# Side-chain swaps in an antibody against a phage tail fiber assembly protein

The target is a tail fiber assembly protein from a lambdoid prophage of Enterobacteriaceae.

Target sequence: MPAVEAAEAQRQSLIDAAMASISLIQLKLQAGRKLTQAETTRLNAVLDYIDAVTATDTSTAPDVIWPELPEA

Starting antibody Fv, with heavy (HC) and light (LC) chains each numbered sequentially: VH: EVQLVQSGAEVKKPGASVKVSCKASGYNFTLYIIHWVRQAPGQGLEWIGGILPLLDMTFYRRKFQGRVTMTADTSTSTVYMELSSLRSEDTAVYYCARGMNIEGSPLEYWGQGTLVTVSS VL: DVQVTQSPSSLSASVGDRVTITCRSSQSLPDEDGNNALSWYLHKPGKAPQLLIYEASNRDSGVPDRFSGSGSGTDFTLTISSLQPEDFATYYCQQDLVLPLTFGQGTKVEIK

This is the structural model for those sequences.
């Protein structure tokens, strides 16, 4: 199995998990409700994480170092 | 510094469409809702809707539903508002605005405004 | 939807006067954090609106201290302690508790 292809699959898996971790915040936004400061901070942290994962160079597979998702 | 720069004034006939642009700079464009607010002559401020670019999530005030479309181009950090089936009562100055927080409130940063004139 | 209503619709005042504008909301505006979701803006013809006050009582950066906001729940007040020539404008309150964002009808402050 090509190591780069596996790393790119891991990237998508990490992004999918990060998006799922904020699914209730997304629902609240869709409903047009004001977020709390804690929710806003969490949303920003998760979106920053997704940007970092997206920018991670997978050409070094299998030796890719992924960012860590900040704890809730 | 956060800046919102809008496209120039437009003159349109009734029934036409107008597309106003708002180019953002100085912040992470995808993370904040860009709102559109208008003021018709002799009237107050009226919220039209907004868009959160990251999620391609749009919000339209009910009276504009079906006539307004908001889109975002992340490669140029630009939001567009298109208003169709124009009427004379759509004559107004249209502003884009970004909020202090993701939800787009309070509206701290404003574009310079775009006059749209609808006349026959 | 949440409605906000301003009073008065217009007023005439002189430089140095104390000016008070009120805003009433159809719903209580404290959010889940306990902050009143009410802002005040200044708007002059030919210029973009300018945020003055947010969360009922916080001045935005660079706003002179003659502007103050007060109130909670459904009743809010903007006060200009000593009106200056640059303060002749239209003032709007706006709720941001829920979408759609809604503005008061505006209060025009005119030179007497």
């Amino acid at each position: 199995m090509p190591a780069v292809e596996a790393a790119e699959a891991q990237r998508q898996s990490l992004i999918d998990a990060a998006m799922a971790s904020i699914s209730l915040i997304q629902l609240k936004l869709q409903a047009g409700r004001k977020l709390t400061q804690a929710e806003t901070t969490r949303l920003n942290a998760v979106l920053d994480y997704i940007d970092a994962v997206t920018a991670t160079d997978t050409s070094t597979a299998p030796d890719v170092i992924w960012p860590e998702l900040p704890e809730a | 510094e956060v800046q919102l720069v809008q496209s120039g004034a437009e003159v349109k006939k009734p029934g036409a469409s107008v597309k106003v642009s708002c180019k953002a700079s100085g912040y992470n464009f995808t993370l904040y809702i860009i709102h559109w607010v208008r003021q018709a002559p002799g009237q107050g401020l009226e919220w039209i809707g907004g868009i959160l670019p990251l999620l391609d999530m749009t919000f339209y005030r009910r009276k504009f539903q079906g006539r307004v479309t908001m889109t975002a181009d992340t490669s140029t950090s630009t939001v567009y508002m298109e208003l169709s089936s124009l009427r004379s009562e759509d004559t107004a100055v249209y502003y884009c605005a970004r909020g202090m927080n993701i939800e787009g409130s309070p509206l701290e940063y404003w574009g310079q405004g775009t006059l749209v004139t609808v006349s026959s | 939807d949440v409605q906000v209503t301003q009073s008065p619709s217009s007023l005439s005042a002189s430089v140095g006067d104390r000016v008070t504008i009120t805003c009433r909301s159809s719903q209580s505006l404290p959010d889940e954090d306990g902050n009143n979701a009410l802002s005040w803006y200044l708007h002059k013809p030919g210029k973009a609106p300018q945020l003055l006050i947010y969360e009922a009582s916080n001045r935005d950066s660079g706003v002179p201290d003659r502007f103050s906001g007060s109130g909670s729940g459904t009743d809010f007040t903007l006060t200009i302690s000593s009106l200056q020539p640059e303060d002749f404008a239209t003032y709007y309150c706006q709720q941001d508790l829920v979408l759609p964002l809604t503005f008061g009808q505006g209060t025009k402050v005119e030179i007497k």

Every structure and binding outcome here comes from prediction, and none has been measured.

## Candidate 1

Problem: Would HC L31R/G104L make a stronger or a weaker binder than the starting design?

Solution: Much stronger, by prediction. In CDR-H1, HC Leu31 only rests against target Leu47. Arginine keeps that contact and adds salt bridges to target Asp48 and Asp51. In CDR-H3, HC Gly104 has no steady partner, whereas leucine lies against target Arg33 and Lys34, with a backbone hydrogen bond to the latter. Salt bridges also appear from HC Glu103 to target Lys34 and from LC Glu32 to target Arg33. Charge pairing and added packing may both help, but their shares cannot be separated. This becomes the current lead.

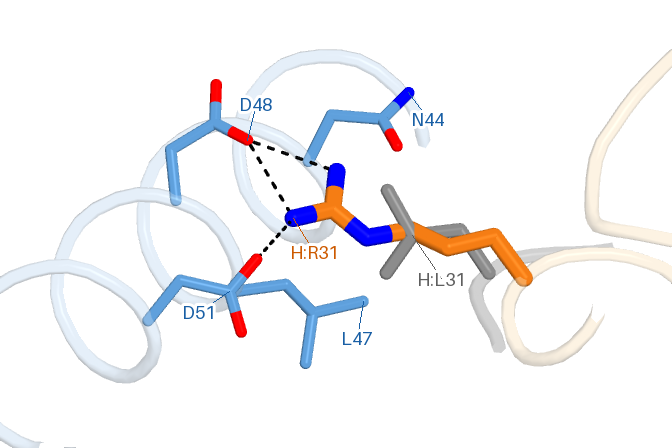
HC L31R near target Asn44, Leu47, Asp48 and Asp51, with the old side chain gray, the new one orange and target residues blue. Only one of the repeated predictions is pictured each time, with dashes for its possible hydrogen bonds; the text follows the consensus of the predictions, so the two can differ.

## Candidate 2

Problem: Should HC E103M/LC A37W go into affinity maturation?

Solution: No; the pair is predicted to undermine binding. In CDR-H3, HC Met103 still touches target Leu35 but loses glutamate's hydrogen bond to that backbone and its salt bridge to target Lys34. In CDR-L1, LC Trp37 contacts target Lys34 as alanine does, while that lysine trades LC Asp31 for LC Asp96. Lost polar bonding or tryptophan's bulk could be responsible. Neither swap is kept.

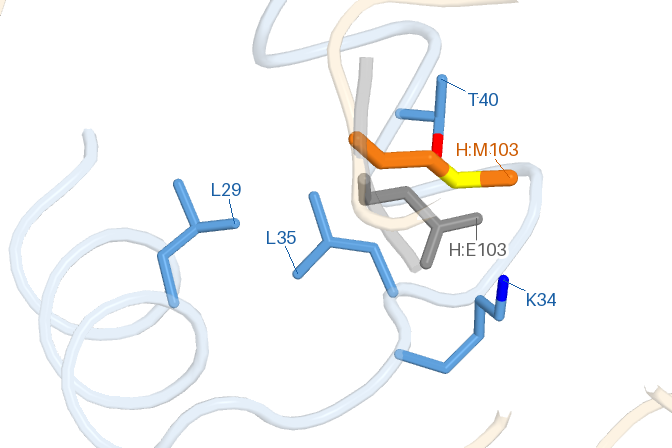
HC E103M near target Leu29, Lys34, Leu35 and Thr40.

## Candidate 3

Problem: In which direction does LC V98I push binding?

Solution: Nowhere; predicted binding stays about level. LC Val98 in CDR-L3 only grazes target Gly32 and Arg33. The slightly larger isoleucine settles against that arginine, apparently too small a gain to matter. Valine stays.

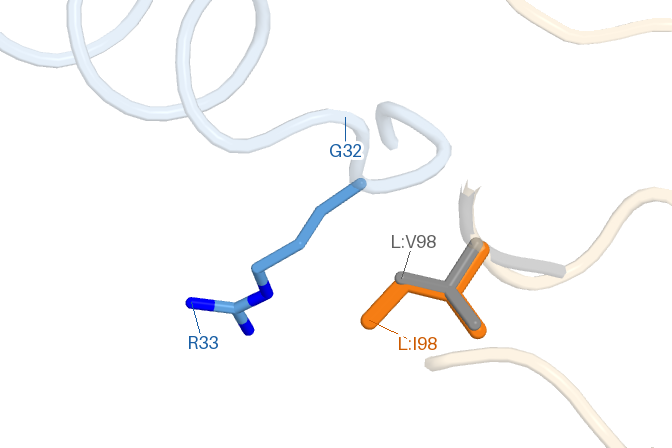
LC V98I beside target Gly32 and Arg33.

## Candidate 4

Problem: Were the binder to carry HC T58L, how would it fare against the current lead?

Solution: On par, the prediction suggests. Threonine and leucine at this CDR-H2 position both merely brush target Gln30, so a more hydrophobic side chain probably has little to work with. The salt bridge from HC Glu103 to target Lys34 disappears without evident cost. The current lead stands.

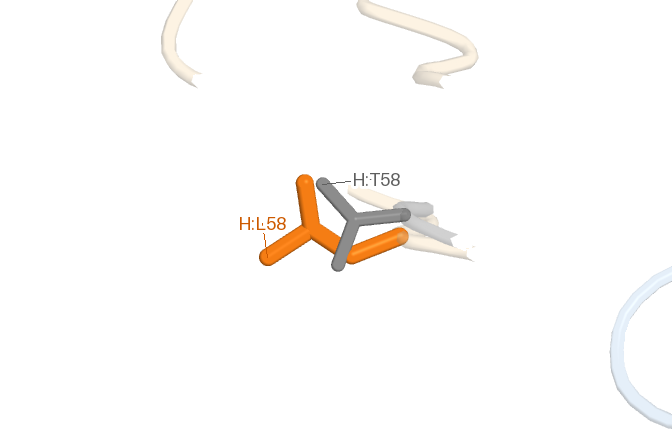
HC T58L, with no target residue near enough to draw.

## Candidate 5

Problem: Is there reason to worry that LC L99K might harm binding?

Solution: Yes, binding is predicted to worsen. Both residues at this CDR-L3 position touch target Gly32 and hydrogen-bond to it backbone to backbone, so local contacts do not explain the drop. HC Glu103 loses its salt bridge, but that is harmless in Candidate 4. Possibly a positive charge is unwelcome near target Arg33 and Lys34. Leucine stays.

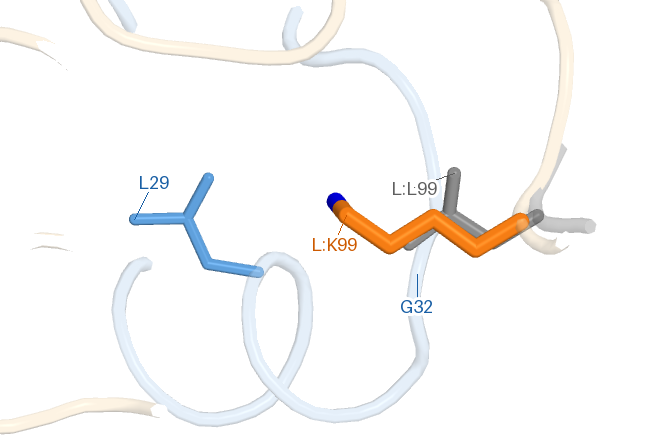
LC L99K beside target Leu29 and Gly32.

## Candidate 6

Problem: Would HC M57N/LC E32H make a stronger or a weaker binder?

Solution: Neither; it is modelled as about equivalent. In CDR-H2, HC Met57 spans target Gln26, Leu29 and Gln30; asparagine keeps only the last and hydrogen-bonds to its backbone. Neighbors adjust, with HC Leu52 and Leu55 covering target Leu29 as HC Phe59 shifts to target Gly32. In CDR-L1, LC His32 gives up glutamate's salt bridges to target Lys28 and Arg33, but also removes a negative charge near target Glu39. Gains and losses may cancel. Neither swap is kept.

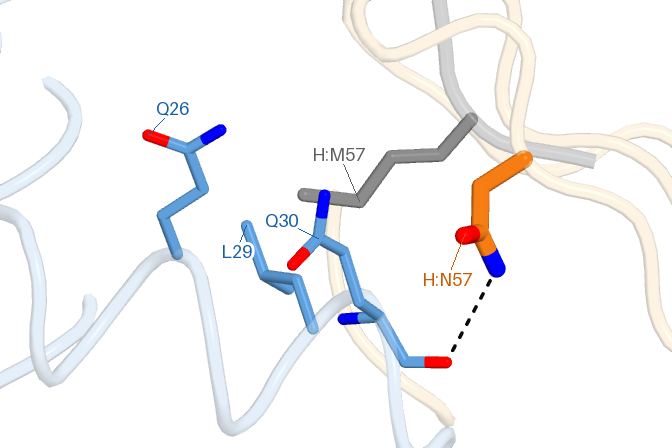
HC M57N near target Gln26, Leu29 and Gln30.

## Candidate 7

Problem: Does LC L97T belong in an affinity-maturation round?

Solution: It is optional; computed binding seems unaffected. This CDR-L3 residue bonds through its backbone to the backbone of target Lys34, which threonine does as well as leucine. The lysine's salt bridge simply moves from LC Asp31 to LC Asp96. The current lead is unchanged.

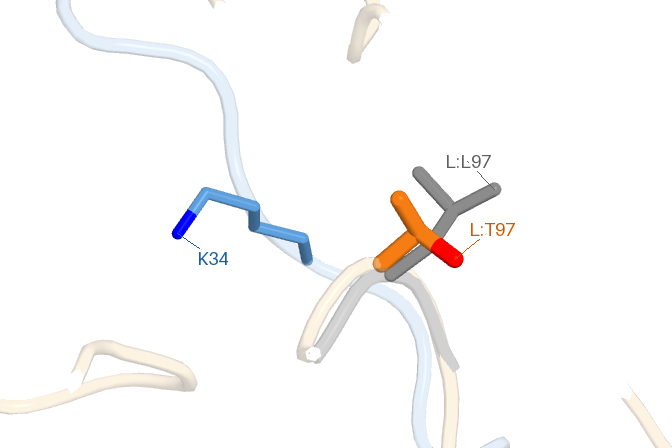
LC L97T beside target Lys34.

## Candidate 8

Problem: Which way does HC E103S move binding?

Solution: Upward, by prediction. Serine gives up glutamate's salt bridge to target Lys34 but still touches target Leu35 and hydrogen-bonds to its backbone. Elsewhere, HC Arg31 gains a hydrogen bond to target Asn44. A short polar residue may satisfy the target backbone here without the cost of pinning down a long, flexible side chain. The swap joins the current lead.

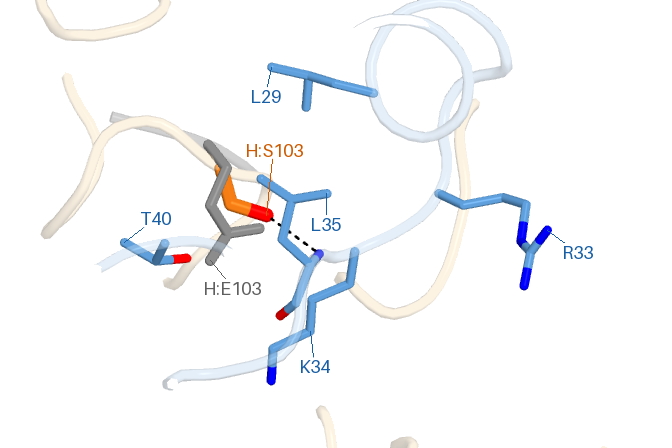
HC E103S among target Leu29, Arg33, Lys34, Leu35 and Thr40.

## Candidate 9

Problem: With HC T58I, how would the binder compare with the current lead?

Solution: It is expected to bind about equally well. Neither threonine nor isoleucine holds a lasting contact with the target. Together with Candidate 4, this suggests that HC position 58 lies outside the working interface. Threonine stays.

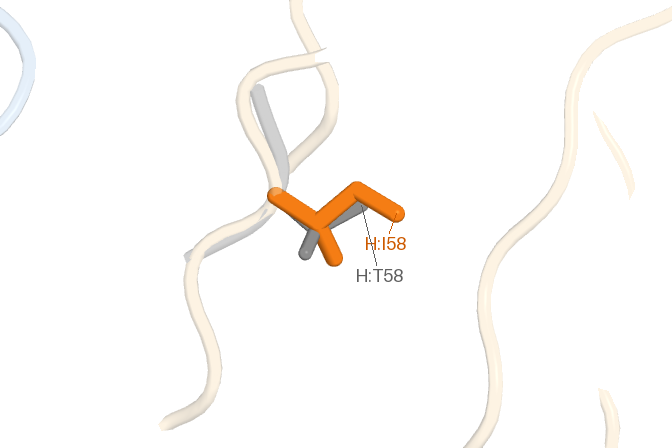
HC T58I, with no target residue close enough to show.

## Candidate 10

Problem: Should we fear that LC L99S will spoil binding?

Solution: No, it is predicted to leave binding much as it is. Serine preserves the contact and backbone hydrogen bond with target Gly32. Elsewhere, HC Phe59 picks up target Gly32 and HC Ile102 picks up target Thr40, while HC Met57 leaves target Gln26. Leucine's bulk thus seems dispensable, which points to lysine's charge or length as the trouble in Candidate 5. The swap is not kept.

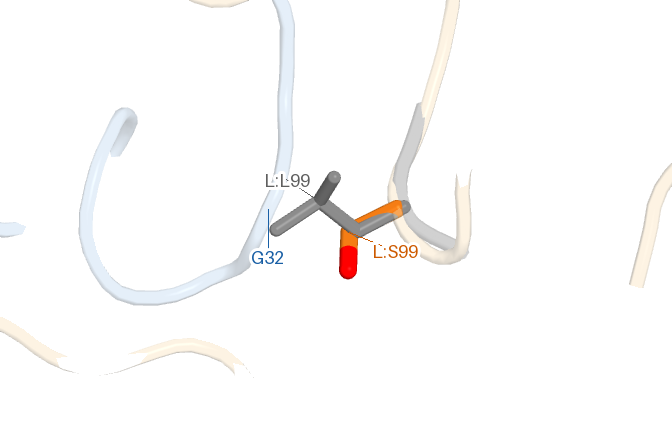
LC L99S beside target Gly32.

## Candidate 11

Problem: Is HC S103I/LC L97A a stronger or a weaker prospect for binding?

Solution: Far weaker, as modelled. HC Ile103 touches target Leu29, Lys34 and Leu35, but lacks a hydroxyl and loses serine's hydrogen bond to the target backbone. LC Ala97 loses the backbone bond to target Lys34 and scarcely reaches that residue. HC Leu104 also comes off target Arg33. Extra hydrophobic contact seems a poor substitute for hydrogen bonds to this target loop, though neither swap can be blamed alone. Both are dropped.

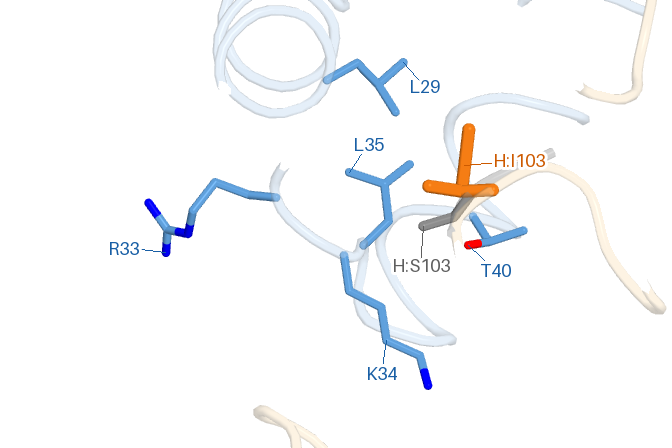
HC S103I among target Leu29, Arg33, Lys34, Leu35 and Thr40.

## Candidate 12

Problem: Should HC R31K/L104Y be taken into affinity maturation?

Solution: No; binding is expected to suffer. HC Lys31 retains arginine's contacts with target Asn44, Leu47 and Asp48 but misses Asp51. HC Tyr104 keeps target Arg33 and leaves Lys34 for Gly32 and Leu29, bonding to the latter's backbone. Next door, HC Ser103 loses its hydrogen bond to target Leu35. The missing salt bridge or a CDR-H3 disturbed by the larger ring could each account for the decline. The current lead stands.

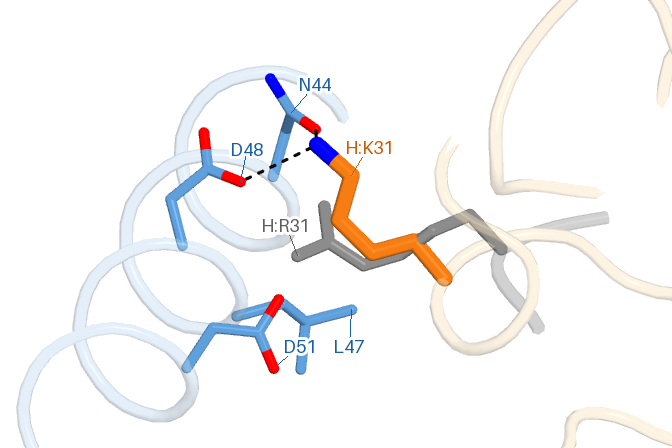
HC R31K near target Asn44, Leu47, Asp48 and Asp51.

## Candidate 13

Problem: In which direction does HC R31L/LC D33E push binding?

Solution: Steeply downward, in the prediction. HC Leu31 forfeits the salt bridges to target Asp48 and Asp51 and the hydrogen bond to Asn44, and only skims Leu47. In CDR-L1, LC Glu33 reproduces aspartate's contacts with target Thr36 and Gln37, although LC Asp31 loses its salt bridge to target Lys34. The contacts make arginine's removal the likelier cause, but the pair does not prove it. Neither swap is kept.

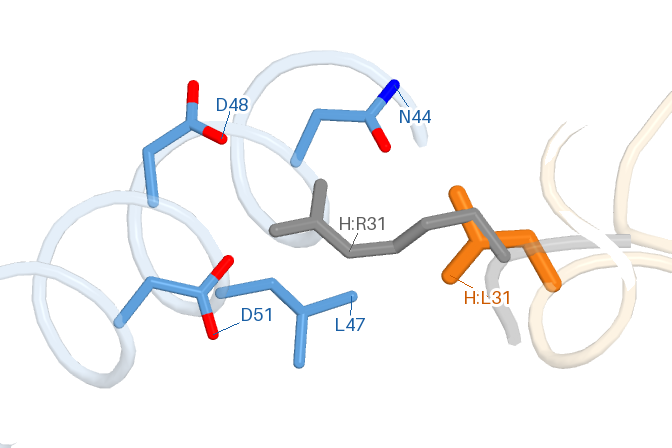
HC R31L near target Asn44, Leu47, Asp48 and Asp51.

## Candidate 14

Problem: Were the binder to carry HC R31K alone, how would it fare?

Solution: Worse than the current lead, by prediction. Lysine again keeps target Asn44, Leu47 and Asp48 while losing Asp51, and a new contact between HC Leu55 and target Met19 does not compensate. With the swap isolated, positive charge alone appears insufficient. Arginine's longer reach and broad guanidinium group probably let it span both aspartates along the helix. Arginine stays.

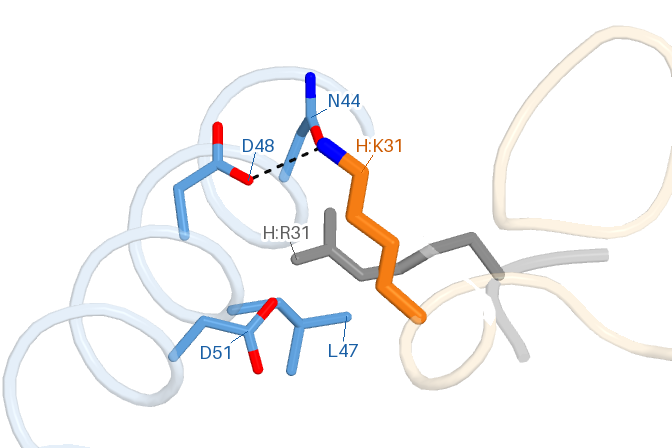
HC R31K with target Asn44, Leu47, Asp48 and Asp51.

## Candidate 15

Problem: Is HC S103D a cause for concern?

Solution: No, modelled binding is about the same. Aspartate keeps the contact and hydrogen bond with target Leu35 and also touches Lys34. That lysine gains a backbone bond from HC Leu104 and loses its salt bridge to LC Asp31. Since aspartate matches serine, glutamate's drawback is probably length more than charge. Serine stays.

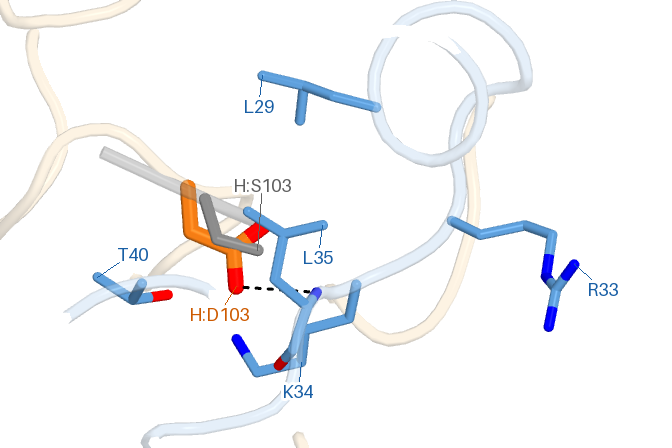
HC S103D among target Leu29, Arg33, Lys34, Leu35 and Thr40.

## Candidate 16

Problem: Would HC L54V give a stronger or a weaker binder?

Solution: Stronger, the prediction indicates. At this CDR-H2 position, valine rests on target Leu47 just as leucine does, and neighboring HC Leu55 now reaches target Leu43. The smaller side chain may let the loop sit more snugly against the hydrophobic face of the helix. The swap joins the current lead.

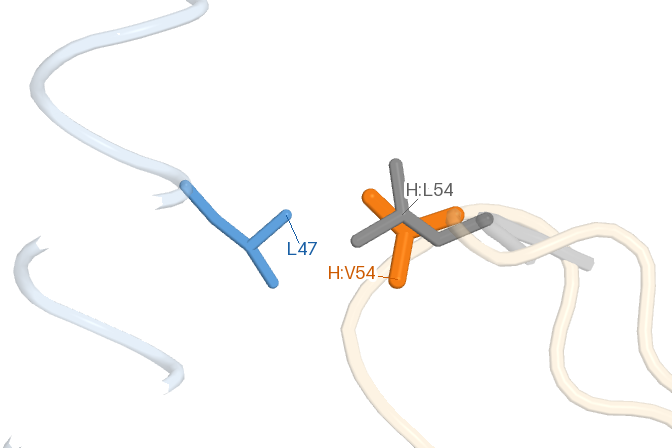
HC L54V beside target Leu47.

## Candidate 17

Problem: Should LC D33H enter affinity maturation?

Solution: It is optional; predicted binding hardly changes. Histidine keeps the contact with target Thr36 and lies against target Gln37 in place of aspartate's hydrogen bond to that backbone. Nearby, LC Asp31 loses target Lys34 and LC Glu32 loses its salt bridge to target Arg33. These charge pairs may contribute little, or the new packing may offset them. Aspartate stays.

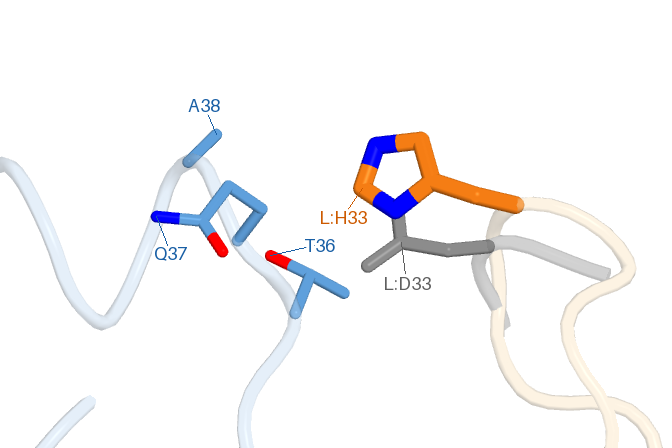
LC D33H near target Thr36, Gln37 and Ala38.

## What this target wants from a binder

The best design is Candidate 16, which carries HC L31R/L54V/E103S/G104L with an unchanged LC and is predicted to bind far better than the start.

Its sequence: VH: EVQLVQSGAEVKKPGASVKVSCKASGYNFTRYIIHWVRQAPGQGLEWIGGILPVLDMTFYRRKFQGRVTMTADTSTSTVYMELSSLRSEDTAVYYCARGMNISLSPLEYWGQGTLVTVSS VL: DVQVTQSPSSLSASVGDRVTITCRSSQSLPDEDGNNALSWYLHKPGKAPQLLIYEASNRDSGVPDRFSGSGSGTDFTLTISSLQPEDFATYYCQQDLVLPLTFGQGTKVEIK

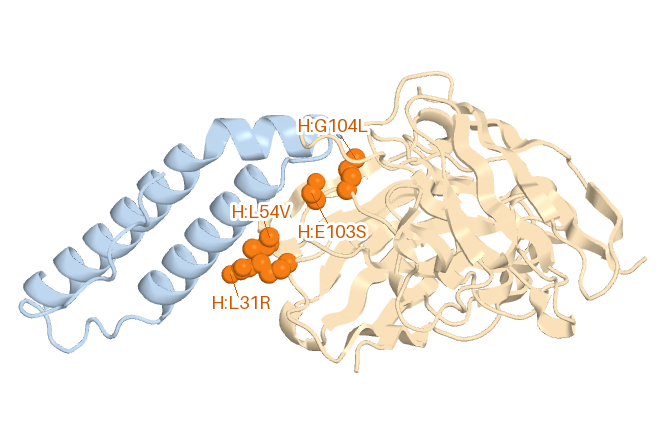
The whole final complex, with the target pale blue, the binder pale orange and side chains that differ from the start as orange spheres.

Along the target helix bearing Asn44, Leu47, Asp48 and Asp51, the predictions favor arginine at HC 31, where even lysine falls short. They favor compact, hydrophobic valine over leucine at HC 54. Beside it, HC Leu55, Met57, Phe59 and Ile102 cover target Gln26, Leu29, Gln30 and Leu43.

At the target loop from Gly32 to Thr36, the predictions favor hydrogen bonds to the backbone. HC 103 does best with a short polar side chain, serine or aspartate. HC Leu104 lies against target Arg33 and Lys34, though its benefit is never isolated. LC 97 and LC 99 bond through their own backbones and tolerate threonine and serine, respectively.

The predictions argue against lysine at LC 99 and glutamate at HC 103. On the weaker evidence of paired swaps, they also disfavor leucine at HC 31 and hydrophobic residues at HC 103. The swaps tried at HC 58, at LC 98 and in CDR-L1 offer no predicted gain, and individual salt bridges to target Arg33 and Lys34 appear expendable.